# Reading the HPr binding surface through minibinder mutants

A histidine that relays a phosphoryl group during bacterial sugar uptake marks one edge of the site on the target, phosphocarrier protein HPr. The binder is a helical miniprotein of 63 residues. All structures and outcomes here are computed predictions, with no experimental check.

Target sequence: MIKREYTLTNPQGLHARPASLLVQAAGQSRSEVTLIKNNKEYNAKSILGVLSLGAQKGDSLVIKIEGPDEAETDEKLQALFAGNFGE

Starting binder sequence: SARAQRRIILLQAEEAEAFLRKIEAAGADDGSLSPKIRRFKGILKFFLDDIRETIEEAKREEQ

This is the structural model for those sequences.
């Protein structure tokens, strides 16, 4: 199980385009991928879950990854956040 | 893979569209929706519009 904290730097937060990219990356994972903010858990494989998280620029969120490919999934998500979802 | 990504996008679109219909049925006009739900409705509409070409391509390939 991997837990990693991110600070969102996208100017408009985790809006439609970055949310879709996150869900696509999580959806390709064989692991469970959970977004955590303010002690609430959201399914990273659901576009409704990710969009309802309401993450804004400057927000901290935790991603929990648990499963057979958790290390690979963690690397992909780190790359997405580091690149600000291409923004 | 491209096929797997297209299927994931179609599932996202179905989930968003289904929820959007529930919102619109429950609040026939935007004035009856809470500010939070009205904002989320806008977010869902923008999402579906933003990926419209990808959704249509995926649907065509499944036919």
């Amino acid at each position: 199980m991997i837990k990693r904290e991110y600070t969102l730097t996208n100017p408009q937060g985790l809006h439609a385009r970055p949310a879709s990219l996150l869900v696509q990356a999580a959806g390709q994972s064989r692991s469970e991928v959970t977004l955590i903010k303010n002690n609430k858990e959201y399914n990273a494989k659901s576009i409704l879950g990710v969009l309802s998280l309401g993450a804004q620029k400057g927000d901290s969120l935790v991603i929990k990854i648990e499963g057979p490919d958790e290390a690979e999934t963690d690397e992909k998500l780190q790359a997405l956040f580091a690149g600000n979802f291409g923004e | 893979s491209a096929r797997a990504q297209r299927r994931i996008i179609l599932l996202q679109a179905e989930e968003a569209e289904a929820f959007l219909r529930k919102i619109e049925a429950a609040g026939a006009d935007d004035g009856s929706l809470s500010p939070k739900i009205r904002r989320f409705k806008g977010i869902l509409k923008f999402f579906l519009d933003d990926i419209r070409e990808t959704i249509e391509e995926a649907k065509r390939e499944e036919q």

Each mutant is compared with the parent sequence, meaning the best design up to that point. Mutations always refer to the binder.

## E15L

Problem: Binder E15, in helix 1, hydrogen-bonds to target S46 and rests against S46, I47 and L48. Is there any binding benefit from E15L?

Solution: None. It is predicted to be a major liability, leaving no reliable bound arrangement. Leucine cannot supply the hydrogen bond, which the starting design may depend on.

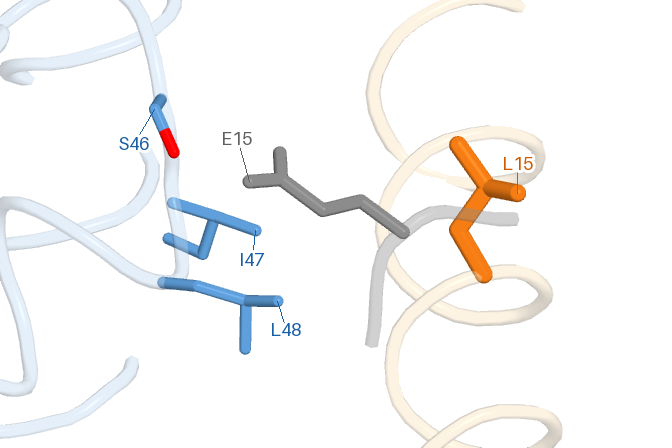
E15L is shown with the old side chain in gray, the new one in orange, and target S46, I47 and L48 in blue. In every panel, a dashed line is a polar contact in that particular model; only those that persist from model to model count as bonds in the text.

## I51N

Problem: Binder I51, in helix 2, only grazes target S20. What would you expect from I51N?

Solution: Expect weaker binding, likely. The mutant's placement on HPr becomes uncertain. So slight a contact does not explain the loss, though asparagine may support the helix less well.

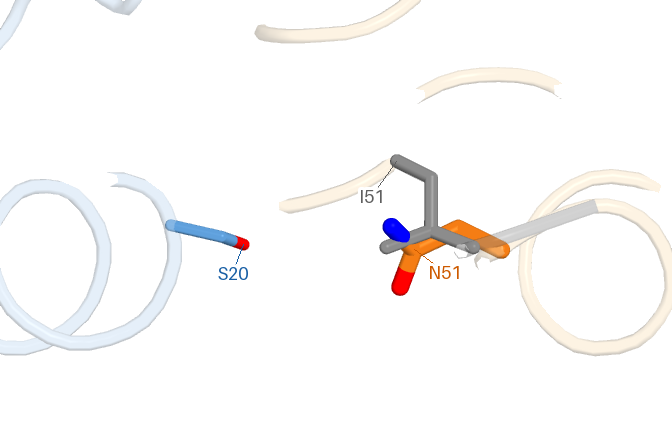
I51N is shown beside target S20.

## E15Q

Problem: If E15Q replaced the glutamate that hydrogen-bonds to target S46, would binding suffer?

Solution: Yes, predicted binding suffers badly, and no dependable complex emerges. Glutamine keeps the size and can still hydrogen-bond, which suggests that the charged carboxylate matters in this particular parent sequence.

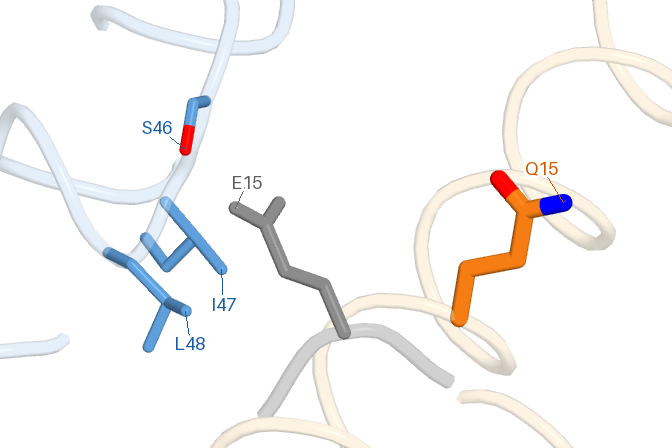
E15Q is overlaid on the parent's pose, with target S46, I47 and L48.

## F40Y

Problem: Binder F40, in helix 2, lies against target L48, L51 and S52. Does the F40Y mutant still hold onto the target as well as before?

Solution: No, it is predicted to hold on far less well, with no clear binding position. The added hydroxyl may crowd this largely nonpolar patch or be buried without a partner.

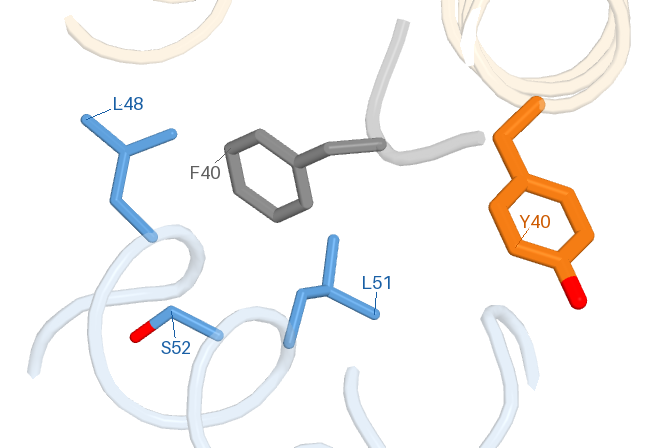
F40Y is overlaid on the parent's pose, with target L48, L51 and S52.

## L44F

Problem: Binder L44, a helical turn beyond F40, touches target L48. Will the target be bound less tightly after L44F?

Solution: Yes, much less tightly in the prediction, and the docking is unresolved. Phenylalanine is still hydrophobic, so the trouble probably lies in fitting a broad, rigid ring into a leucine's space.

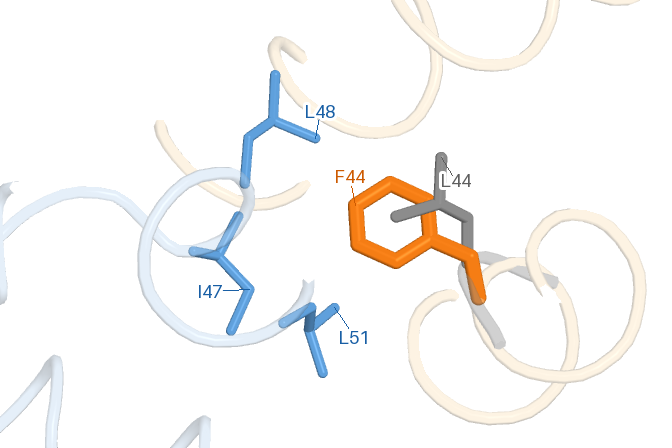
L44F is overlaid on the parent's pose, with target I47, L48 and L51.

## L44W

Problem: L44W puts tryptophan in place of the same leucine next to target L48. Does it bring any binding benefit?

Solution: None. It is a severe predicted liability and yields no trustworthy complex. The bulky indole plausibly keeps helix 2 from settling against the target.

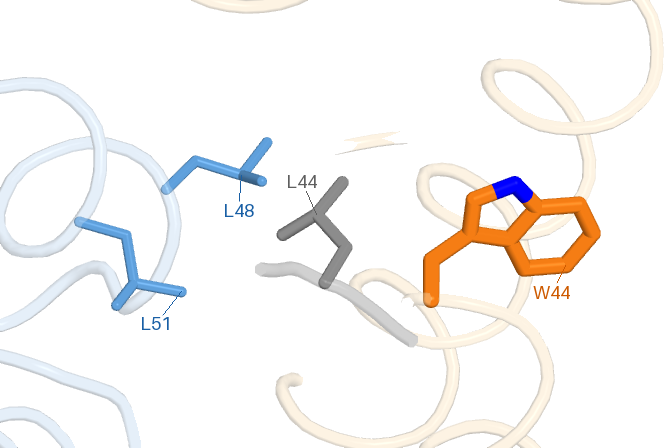
L44W is overlaid on the parent's pose, with target L48 and L51.

## I9V

Problem: Binder I9, in helix 1, leans on target Q24. What would you expect if I9V were applied?

Solution: Expect weaker binding, probably. The bound position is no longer well defined. Valine keeps the branched shape but is one carbon shorter, so it may not reach Q24 as well.

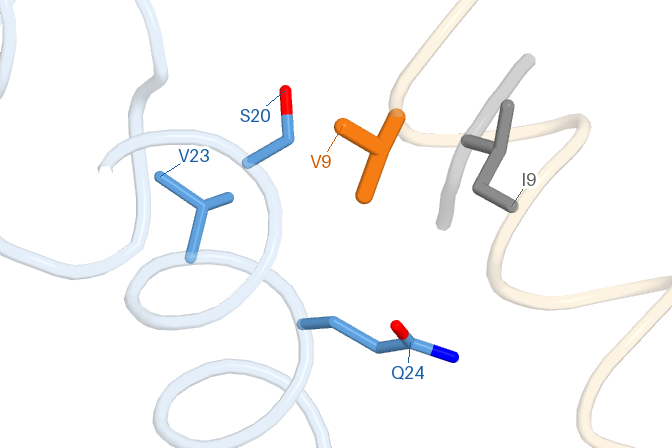
I9V is shown with target S20, V23 and Q24.

## F46D

Problem: Binder F46, in helix 2, contacts target A16. If F46D were made, would binding suffer?

Solution: No, predicted binding actually improves. D46 makes no lasting contact with HPr, so direct contacts do not explain the gain. A large ring against a small alanine may be mostly exposed to water, where aspartate is more at home. F46D enters the parent sequence.

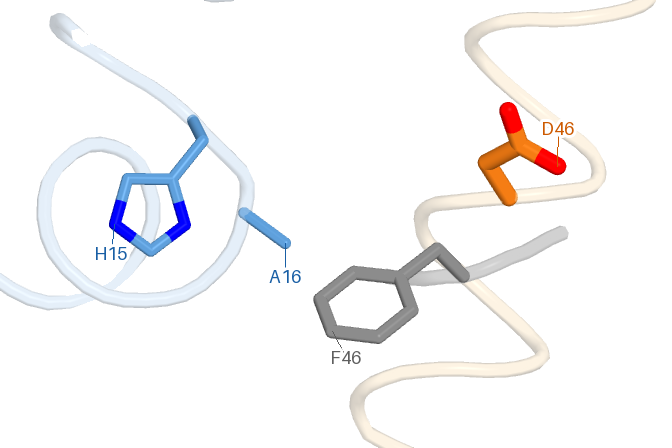
F46D is shown with target H15 and A16.

## I43N

Problem: Binder I43, in helix 2, sits against target L51. Does the I43N mutant hold onto the target as well as its parent?

Solution: Yes, and even better, according to the prediction. N43 still touches L51. Meanwhile binder Q12 trades its hydrogen bonds to target S20 for bonds to the backbone of K45 and I47, and also meets S46. Binder I8 loses contact with target Q24. The benefit may therefore come from a shift in how the whole binder sits. The parent sequence now carries F46D+I43N.

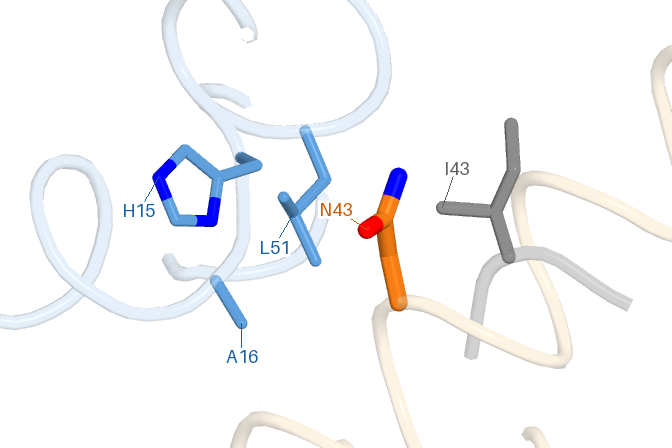
I43N is shown with target H15, A16 and L51.

## F47I

Problem: Binder F47, in helix 2, now rests on target S20 and I47. Will HPr be bound less tightly after F47I?

Solution: Yes, far less tightly as modelled, with no convincing placement. Isoleucine is nonpolar but shorter and branched near the backbone, so it probably cannot fill the space the ring occupies.

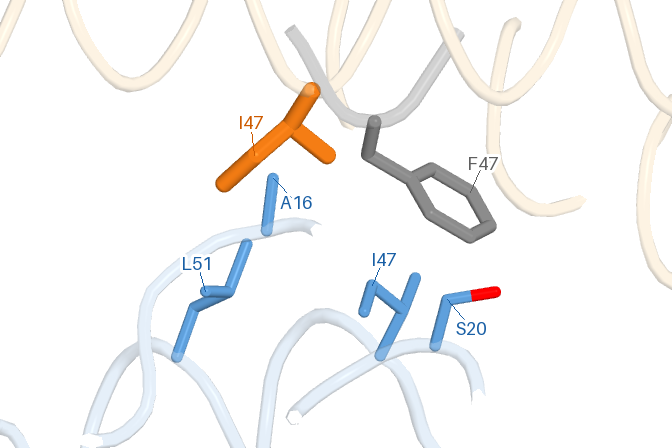
F47I is overlaid on the parent's pose, with target A16, S20, I47 and L51.

## F47S

Problem: F47S swaps the ring against target S20 and I47 for a small polar group. Is any binding benefit expected?

Solution: None. Predicted binding falls sharply, and the complex is poorly defined. Serine likely leaves a gap over the hydrophobic side chain of target I47.

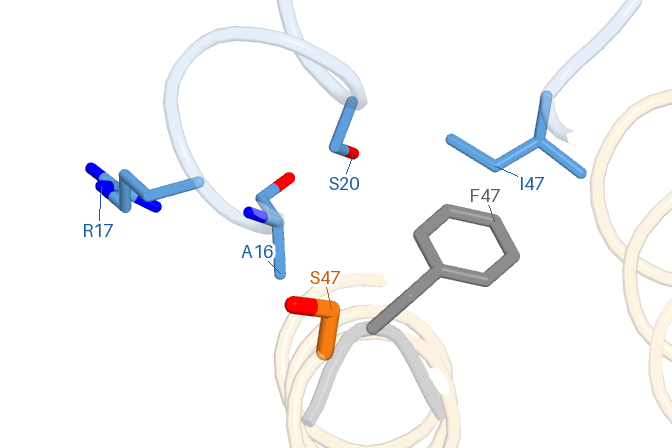
F47S is overlaid on the parent's pose, with target A16, R17, S20 and I47.

## L44Y

Problem: In the current parent sequence, binder L44 touches both L48 and L51 of the target. What would you expect from L44Y?

Solution: Expect much weaker binding. No reliable arrangement is found. Tyrosine fares like phenylalanine and tryptophan, strengthening the inference that this space is too tight for an aromatic ring.

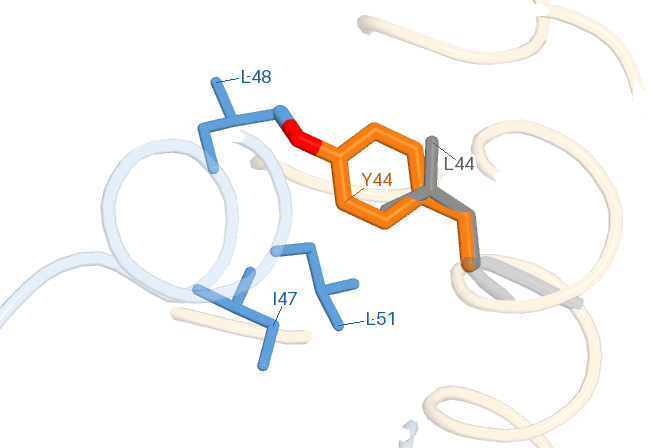
L44Y is shown with target I47, L48 and L51.

## E15L on the F46D+I43N background

Problem: Binder E15 now only brushes target S46 and L48. If E15L were made here, would binding suffer?

Solution: No, it is predicted to hold about steady. L15 lightly touches L48, and the parent sequence keeps its glutamate. Unlike the starting design, this parent has no steady hydrogen bond from E15 to lose, which may be why the same mutation has so different a cost.

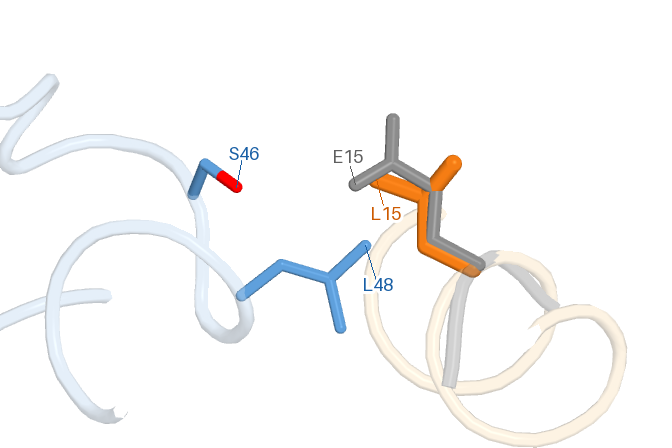
E15L is shown with target S46 and L48.

## F19D

Problem: Binder F19, in helix 1, presses against target L48. Does the F19D mutant hold on as well as before?

Solution: No, its predicted hold is far weaker, and its position on HPr is uncertain. Aspartate probably removes hydrophobic cover from L48 and sets a charge beside a side chain that cannot compensate for it.

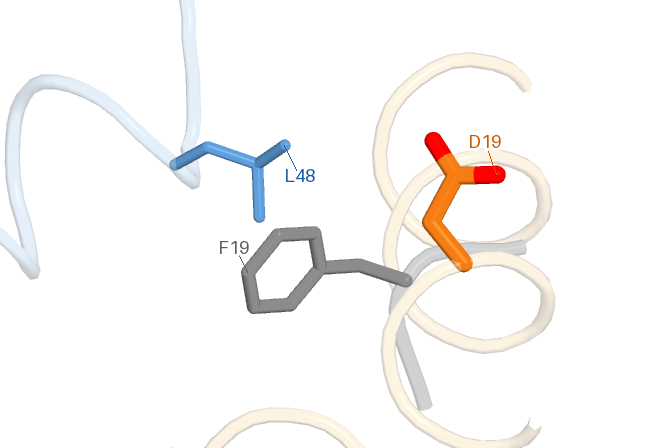
F19D is overlaid on the parent's pose, with target L48.

## F47R

Problem: F47R puts arginine where the binder's ring meets target S20 and I47. Will the target be bound less tightly?

Solution: Yes, much less tightly by prediction, with no settled binding mode. Arginine has length but lacks a nonpolar ring, and its charge may be unwelcome near target R17.

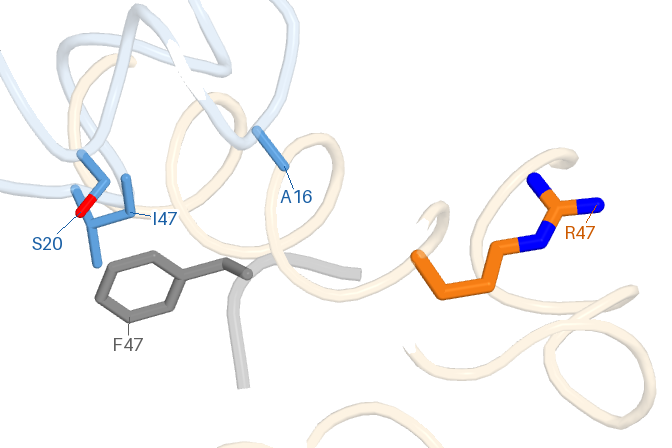
F47R is overlaid on the parent's pose, with target A16, S20 and I47.

## Q12W

Problem: Binder Q12, in helix 1, touches target V23, S46 and I47 and hydrogen-bonds to the backbone of K45 and I47. Is there any benefit from Q12W?

Solution: None. It is a large predicted liability, and the mutant cannot be placed with confidence. Tryptophan cannot both donate and accept hydrogen bonds as the amide does, and it is probably too large here.

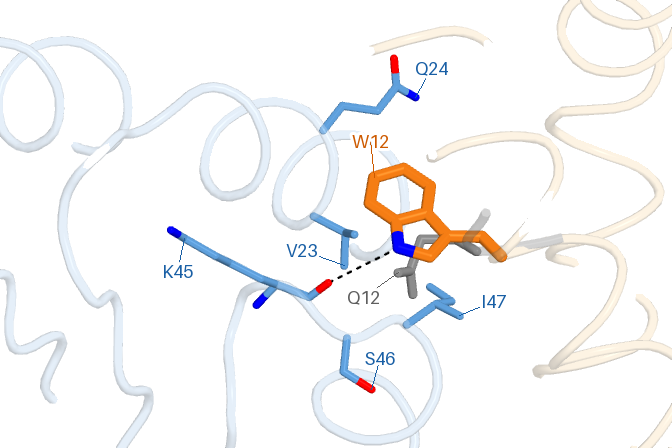
Q12W is shown with target V23, Q24, K45, S46 and I47.

## I8F

Problem: Binder I8, in helix 1, lies over target G27 and Q28. What would you expect if I8F were applied?

Solution: Expect much stronger binding, probably. F8 contacts target V23, G27 and K45. Glycine has no side chain, so it likely leaves a hollow that suits a flat ring.

Elsewhere, binder N43 gains contact with target H15 and a hydrogen bond to the A16 backbone. Binder Q5 moves its hydrogen bond from the side chain of target Q24 to its backbone, while binder Q12 loses its packing against target V23 and S46. I8F joins the parent sequence.

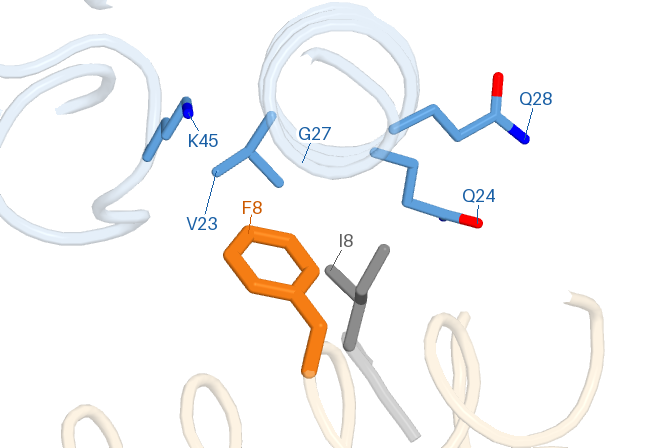
I8F is shown with target V23, Q24, G27, Q28 and K45.

## F40W

Problem: Binder F40 still spans target L48, L51 and S52. If F40W were made, would binding suffer?

Solution: Yes, predicted binding suffers greatly. W40 keeps the contact with S52 but loses both leucines. Together with F40Y, this suggests a patch that fits a plain phenyl ring and little more.

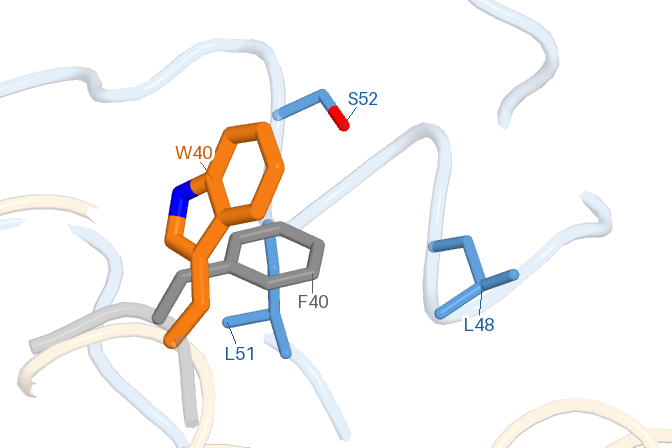
F40W is shown with target L48, L51 and S52.

## The resulting design

The best design overall is I8F+I43N+F46D. It is predicted to bind far better than the starting design, and its interface is modelled with confidence.

Final binder sequence: SARAQRRFILLQAEEAEAFLRKIEAAGADDGSLSPKIRRFKGNLKDFLDDIRETIEEAKREEQ

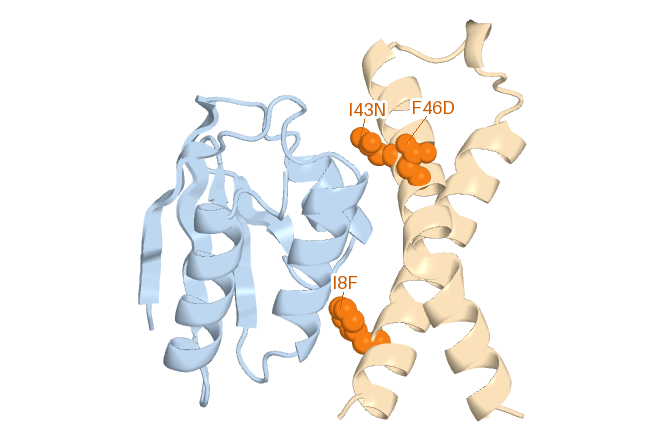
The final complex is shown with the target in pale blue, the binder in pale orange, and the I8F+I43N+F46D side chains as orange spheres.

## What HPr wants from a binder

The predictions favor closely fitted hydrophobic cover for target I47, L48 and L51, supplied by phenylalanines at binder positions 19, 40 and 47 and leucine at 44. They also favor phenylalanine at 8, over target G27, and isoleucine rather than valine at 9.

Around this core they favor polar side chains. Binder Q12 hydrogen-bonds to the target backbone at K45 and I47, and binder N43 does so at A16. Aspartate is preferred to phenylalanine at 46 despite making no steady contact. Glutamate is the safer choice at 15, where it bonds to target S46 in the final design, although its value depends on the background. Binder Q5 bonds to target Q24, and binder D50 forms a salt bridge with target R17 and a hydrogen bond with S20, but no mutant tests either position.

The predictions argue against aromatic rings at binder position 44, larger rings at 40, tryptophan at 12, aspartate at 19 and asparagine at 51. At 47, aliphatic, small polar and positively charged replacements all fare far worse than phenylalanine.